# Fitting a minibinder to the helical face of a HEPN domain

This site mixes greasy and charged chemistry. Leucines, isoleucines and aromatic rings lie among arginines and carboxylates, so a binder has to cover the nonpolar surface without stranding the charges beside it. The target is a MAE-28990/MAE-18760-like HEPN domain-containing protein from Gynuella sunshinyii, possibly one domain of the full protein.

Target sequence: METDRIKKLKAELNKVMSWRNAFAHGKLVHEHNGGFILEYYSGGSKDLLLDNRFFDKAEETIRYCVRECDSLILSRLIKR

The starting binder has 71 residues and meets the target with two helices and the loops at its ends.

Starting sequence: QDALFSDDDEDEDGFMSTLQRQAPILRRSLEKSGESRRAREEFRRALERGDRSRAAAAAIRAISLLFLFPP

Co-folded model of the target and the binder:
């Protein structure tokens, strides 16, 4: 069923957009631990840890979104 | 402004139109992934040195490259 596939793609695209909004409106803060966080507001105060794990996840999410967008767009072109 | 999906965004044509607008933007992000990885490495090295200013600049550069914020 394509409903779950579409739900997942919507969720992942919203995640990328949420990160874009957070970076557009948030504040980069240096932690006393030596790291960085992004402080932002989205239905409440939020923190996003900026480390290699986050950056790897963000890139992986974008790759997934591109792959699924291309696949669904092509599928629609084939379908009449 | 860049709300991809709303509570009322259940129209298949609206969904596909959003995908068609977003795909090229996201693809450009992937084209810059090498530069983003270099900025992330600079970020890591600056943190190891305790160089806050360079670490912040490198993090901002990595974010910009990955999410394709307009200049």
């Amino acid at each position: 069923m394509e409903t779950d596939r579409i739900k997942k793609l919507k969720a992942e695209l919203n995640k990328v957009m949420s990160w874009r909004n957070a970076f557009a409106h948030g504040k980069l803060v240096h932690e006393h631990n030596g790291g960085f966080i992004l402080e932002y507001y989205s239905g409440g105060s939020k923190d996003l840890l900026l480390d290699n794990r986050f950056f790897d996840k963000a890139e992986e999410t974008i790759r997934y979104c591109v792959r699924e967008c291309d696949s669904l767009i092509l599928s629609r072109l084939i379908k009449r | 402004q860049d709300a991809l999906f709303s509570d009322d965004d259940e129209d298949e044509d609206g969904f596909m139109s959003t995908l068609q607008r977003q795909a090229p933007i996201l693809r450009r992000s992937l084209e810059k992934s090498g530069e983003s990885r270099r900025a992330r490495e600079e970020f890591r090295r600056a943190l190891e040195r305790g160089d806050r200013s360079r670490a912040a600049a490198a993090a901002i550069r990595a974010i910009s490259l990955l999410f394709l914020f307009p200049p």

All structures here are models, and every effect on binding is computed from them rather than measured. Each design makes one substitution in the parent sequence, the best so far, and replaces it only by ranking higher.

## M16Q

Binder M16, in the first helix, packs against target I73 and R76. Can polar glutamine stand in?

Prediction: The design ranks about level with the parent sequence. Q16 keeps the R76 contact and gives up I73, which suggests that methionine's hold on I73 adds little.

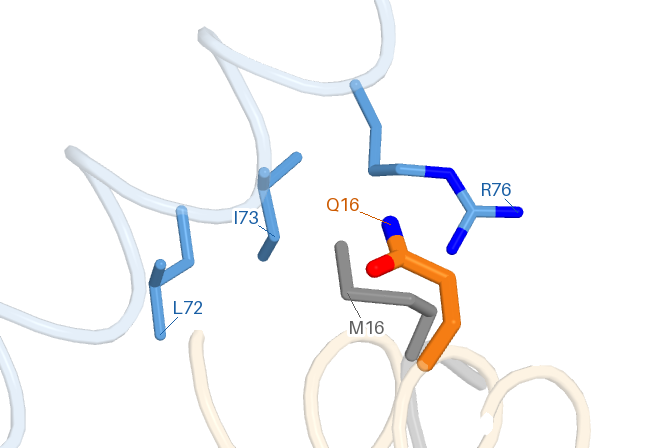
M16Q beside target L72, I73 and R76, with the old side chain gray, the new one orange and target residues blue. Here and below, any dashes link polar atoms that lie close in one sampled model; a bond that most other predictions lack is treated as absent in the text.

## L26A

Further along the first helix, binder L26 rests on target I62. What happens when it shrinks to alanine?

Prediction: Affinity is expected to fall. A26 only grazes target I62 and V66, and binder L66 loses target E59 and I62. Binder S29 picks up I62, but apparently cannot replace leucine's nonpolar bulk.

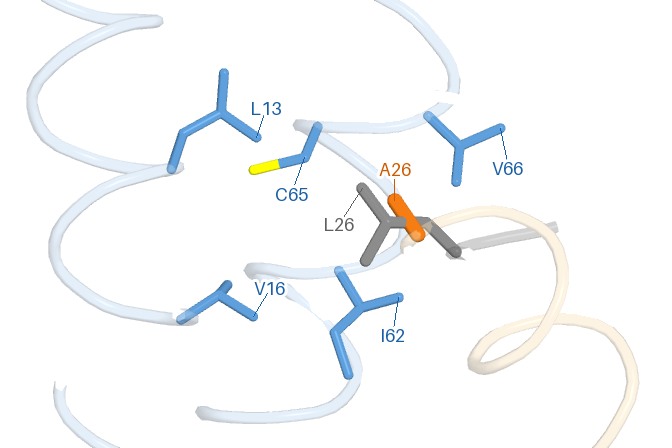
L26A with target L13, V16, I62, C65 and V66.

## R40V

Binder R40, in the first helix, forms salt bridges with target D56 and E59, packs on target F55 and hydrogen-bonds to its backbone. How does valine compare?

Prediction: Predicted affinity is essentially unchanged. V40 retains only the F55 packing. Exposed salt bridges compete with water, which may explain why these are dispensable.

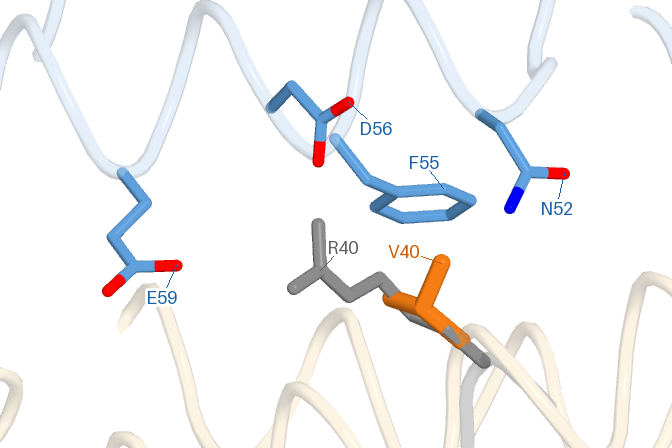
R40V with target N52, F55, D56 and E59.

## A56W

Binder A56, in the second helix, lies against target F36. What does tryptophan do here?

Prediction: This design ranks lower. W56 reaches target L28 as well as F36, so the result probably reflects the difficulty of fitting a large ring where the helix approaches closely.

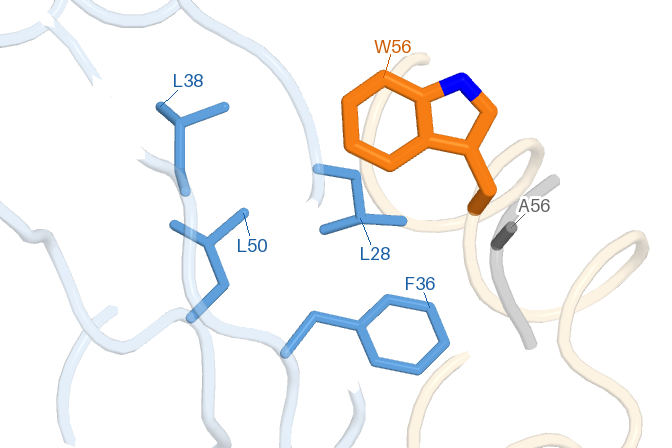
A56W with target L28, F36, L38 and L50.

## A55V

Neighboring binder A55 also touches target F36. How does the modest step up to valine fare?

Prediction: The substitution is expected to reduce affinity. V55 still packs on F36, and the contacts offer no clear explanation. Valine's branched shape may be awkward in this helix.

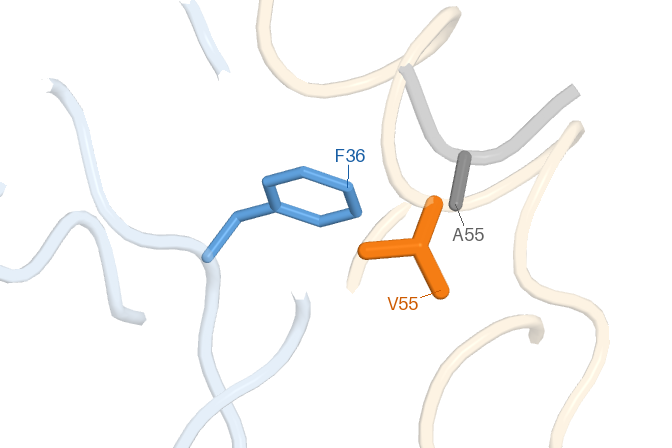
A55V with target F36.

## Q22L

Binder Q22, in the first helix, only brushes target M17 and R20. Does a hydrophobic residue make a difference?

Prediction: The ranking hardly moves. L22 makes only glancing contact with target L13, so this position seems too peripheral for leucine to bury much surface.

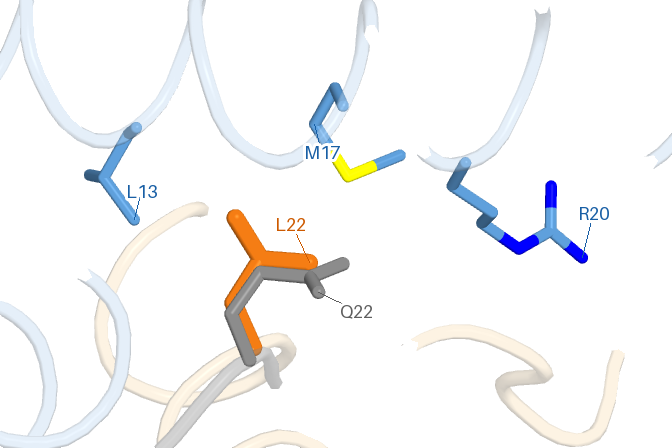
Q22L with target L13, M17 and R20.

## I63F

From the second helix, binder I63 packs against target F23 and F55. What follows from putting a ring between these rings?

Prediction: Predicted affinity is lower. F63 adds target W19, L50 and F54, but binder F67 loses target F23. The larger side chain may be crowding its neighbor.

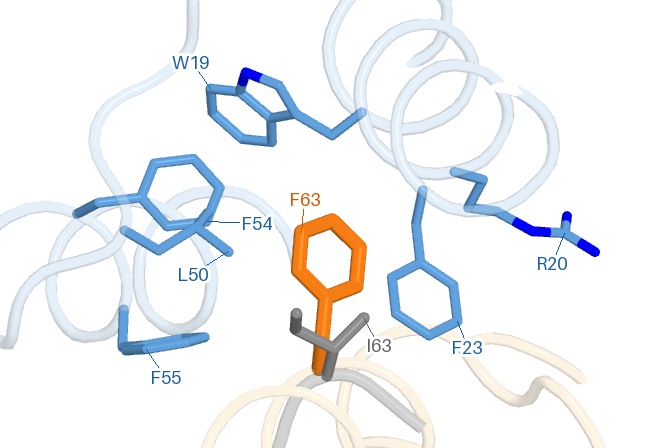
I63F with target W19, R20, F23, L50, F54 and F55.

## L26I

Binder L26, which contacts target I62, now becomes its isomer. Are leucine and isoleucine interchangeable here?

Prediction: Isoleucine ranks lower. I26 packs on target L13 and V66 instead of I62, while binder L19 loses target I73. Together with alanine, this suggests that both size and shape matter at position 26.

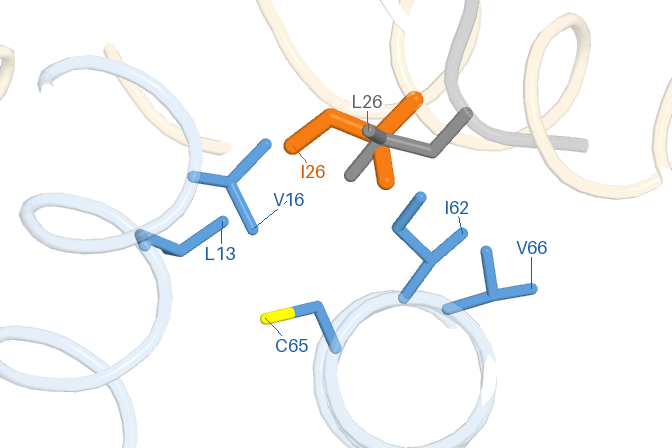
L26I with target L13, V16, I62, C65 and V66.

## L19K

Binder L19, in the first helix, sits among target L9, C69, L72 and I73. What is the effect of lysine?

Prediction: Predicted affinity falls sharply, and the complex can no longer be modelled with confidence. The likely cause is a charge forced into a nonpolar patch with no partner to offset the loss of water.

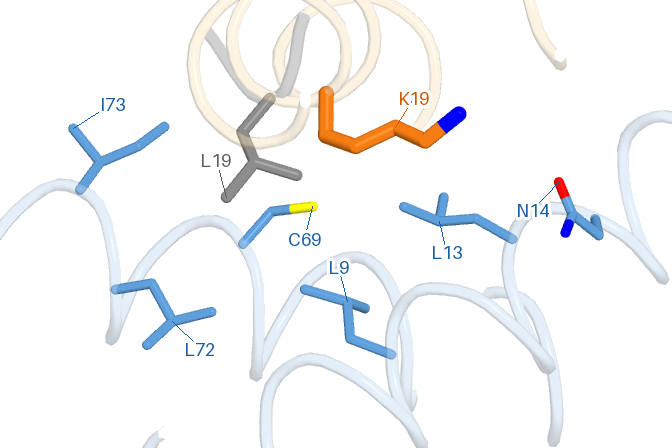
L19K with target L9, L13, N14, C69, L72 and I73.

## F67Y

In the second helix, binder F67 packs against target W19, R20, F23 and F54, and makes a backbone hydrogen bond with R20. Does an added hydroxyl matter?

Prediction: Tyrosine is expected to reduce affinity. Y67 keeps only a faint contact with target R20. The pocket probably offers neither room nor a partner for the hydroxyl.

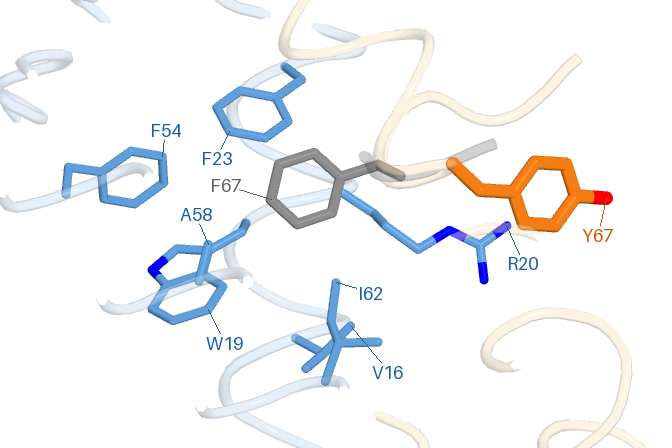
F67Y with target V16, W19, R20, F23, F54, A58 and I62.

## M16E

Binder M16 touches target I73 and the positively charged R76. What does a negative charge do in its place?

Prediction: There is no clear change in predicted affinity. E16 packs on target I78 without forming a salt bridge to R76, and binder F15 and L19 lose target L72. As with glutamine, the position appears forgiving.

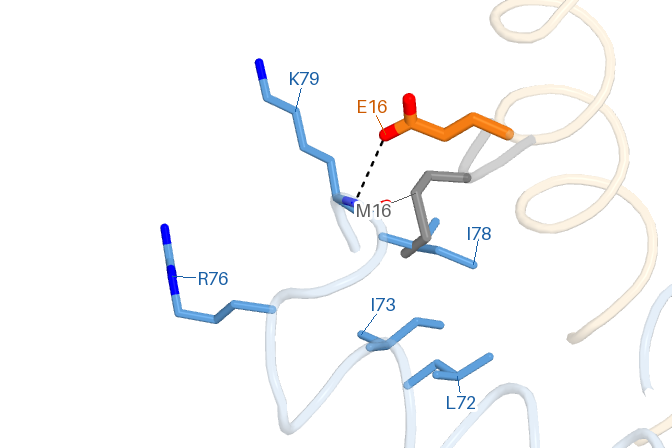
M16E with target L72, I73, R76, I78 and K79.

## F67S

Serine replaces the ring of binder F67, which lies against target W19, R20, F23 and F54. How does a small polar residue fare?

Prediction: It ranks below the parent sequence. S67 touches only target F23, presumably leaving most of the aromatic pocket unfilled.

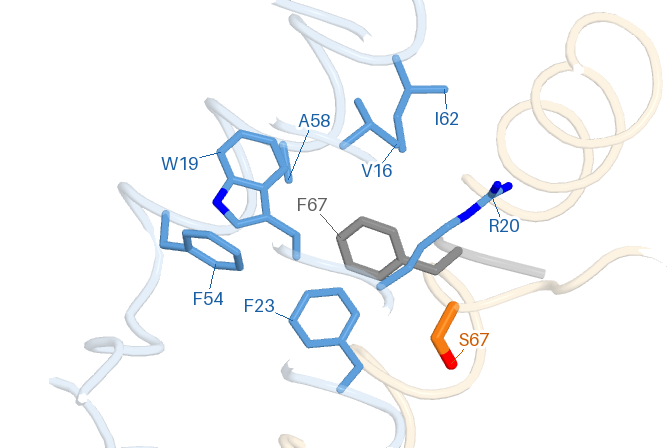
F67S with target V16, W19, R20, F23, F54, A58 and I62.

## F67R

Arginine is long and can stack against aromatic rings. Can it take over from binder F67 among target W19, R20, F23 and F54?

Prediction: Predicted affinity falls. R67 finds no stable contact with the target. A largely nonpolar pocket bordered by target R20 is probably a poor home for a positive charge.

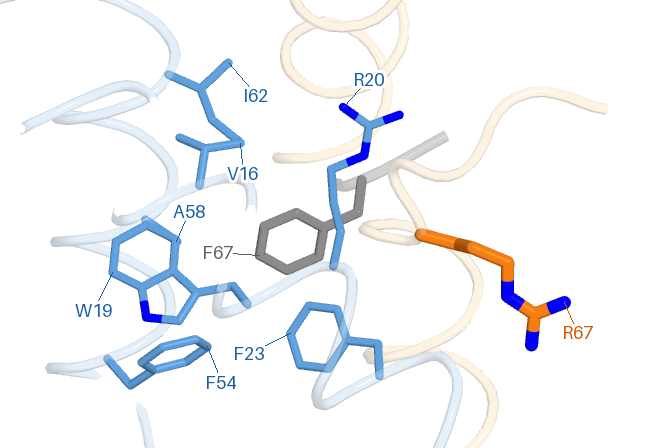
F67R with target V16, W19, R20, F23, F54, A58 and I62.

## D2F

Binder D2, in the N-terminal loop, barely reaches target M17. What does an aromatic side chain change?

Prediction: The two sequences rank about the same. F2 packs on target N21, while binder L4 loses target L13. These changes may offset each other, or this end of the chain may contribute little.

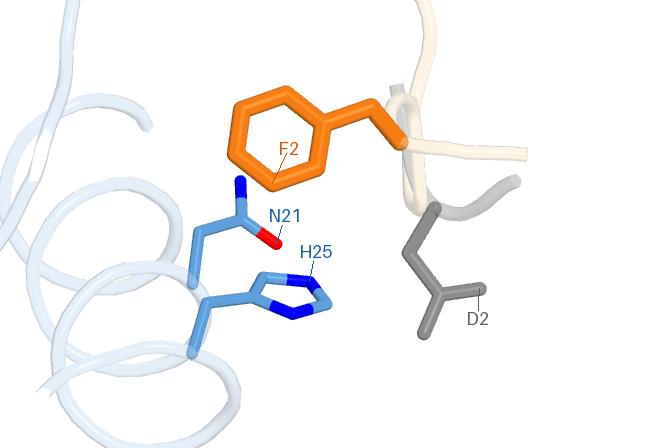
D2F with target N21 and H25, the old binder laid onto the new pose.

## F69E

In the C-terminal loop, binder F69 packs on target R20 and F23. How does glutamate compare?

Prediction: Predicted affinity holds about steady, although E69 makes no lasting target contact. Unlike binder F67, this ring seems to be an optional cover at the interface's edge.

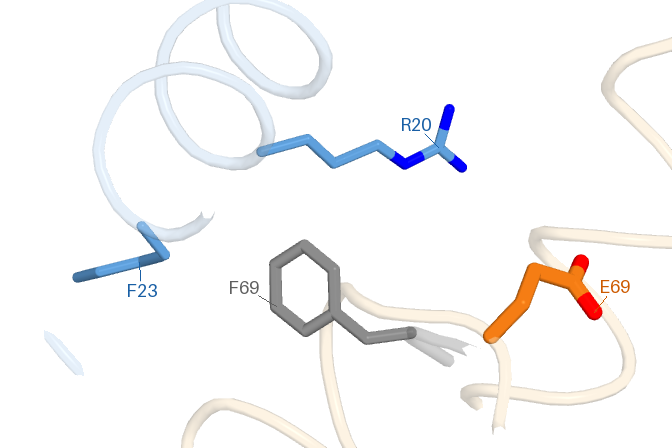
F69E with target R20 and F23.

## F67E

Binder F67 contacts target R20 along with W19, F23 and F54. With that arginine nearby, what does glutamate do?

Prediction: The design ranks lower. E67 touches only target F23 and forms no salt bridge with R20. Every replacement tried here loses most of the pocket contacts, pointing to a need for phenylalanine's nonpolar ring.

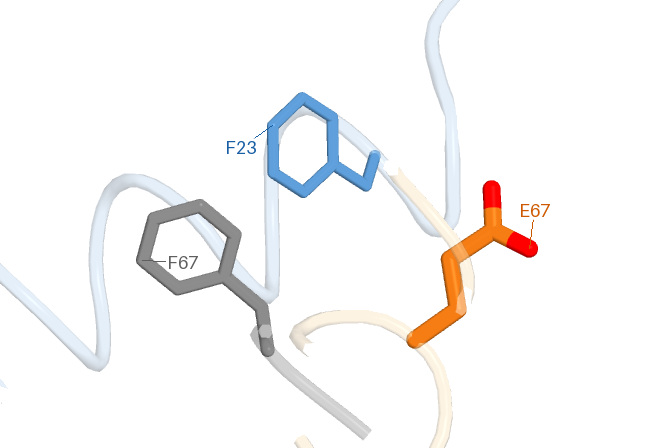
F67E with target F23, the old binder laid onto the new pose.

## A23R

Binder A23, in the first helix, lightly touches target C69, D70 and I73. What happens with a long, charged side chain?

Prediction: Predicted affinity rises, and A23R is carried into the parent sequence. R23 forms a salt bridge with target D70 and packs on I73, which binder L19 releases. Arginine likely suits this spot because its hydrocarbon stem covers the isoleucine while its tip meets the acid.

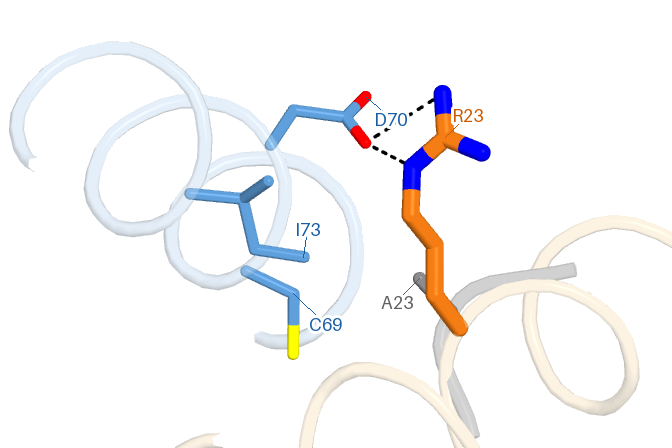
A23R with target C69, D70 and I73.

## I63W

In the parent sequence carrying A23R, binder I63 still packs on target F23 and F55. How does tryptophan fare?

Prediction: It is expected to reduce affinity, so isoleucine stays. W63 keeps those contacts and adds target L38, while binder F43 and R40 shift their contacts. As with phenylalanine, the extra bulk may disturb the surrounding fit.

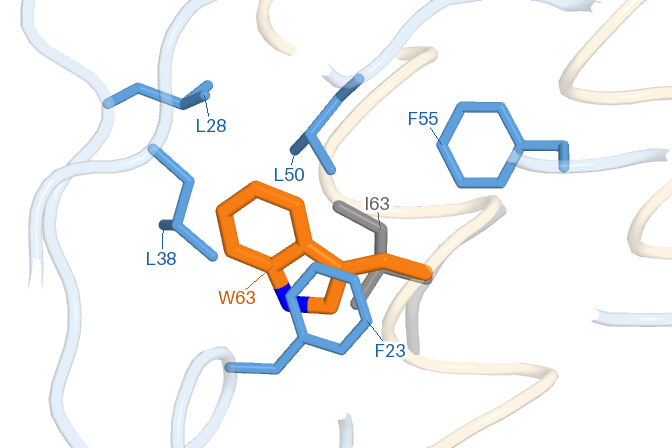
I63W with target F23, L28, L38, L50 and F55.

## S36H

Binder S36, in the first helix, has no consistent contact with the target. What does histidine do here?

Prediction: This design ranks higher, and S36H joins A23R in the parent sequence. H36 packs against target F55 and E59, where a polar ring plausibly suits both an aromatic and an acidic neighbor. An unfavorable approach between binder R37 and target R63 also disappears, which may help.

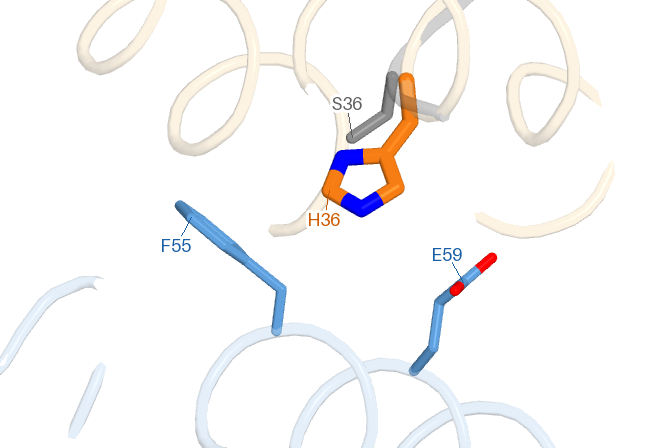
S36H with target F55 and E59.

## The resulting design

The best design is A23R/S36H. Its predicted affinity is far higher than that of the starting binder, and its interface is modelled with confidence.

Final sequence: QDALFSDDDEDEDGFMSTLQRQRPILRRSLEKSGEHRRAREEFRRALERGDRSRAAAAAIRAISLLFLFPP

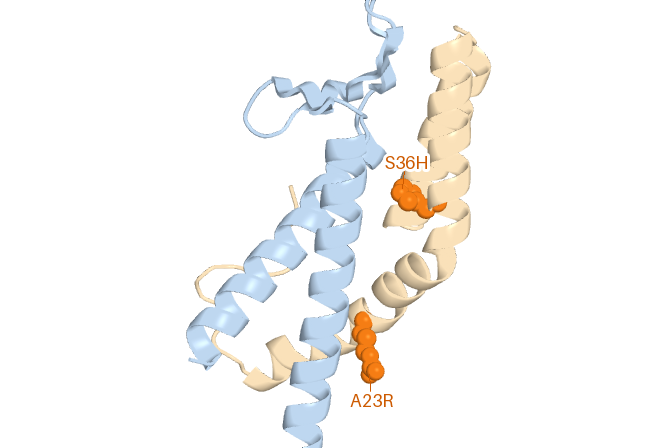
The whole final complex, with the target pale blue, the binder pale orange and the side chains that differ from the start as orange spheres.

## What this target wants

The predictions favor a closely fitted nonpolar core. Binder position 19 wants a hydrophobic residue such as leucine against target L9, C69 and L72, and position 26 prefers leucine against target I62. Binder position 63 favors isoleucine between target F23 and F55, and position 67 favors phenylalanine among target W19, R20, F23 and F54. Alanines at binder positions 55 and 56 suit the close approach to target F36.

The predicted gains come from lengthening short side chains where acidic and nonpolar target residues meet: arginine at binder position 23 for target D70 and I73, and histidine at position 36 for target F55 and E59. Binder positions 2, 16, 22, 40 and 69 tolerate the substitutions tried.

The models argue against lysine at binder position 19, polar or charged groups at 67, a shorter or differently branched residue at 26, and extra bulk at 55, 56 or 63, even when that bulk touches more of the target.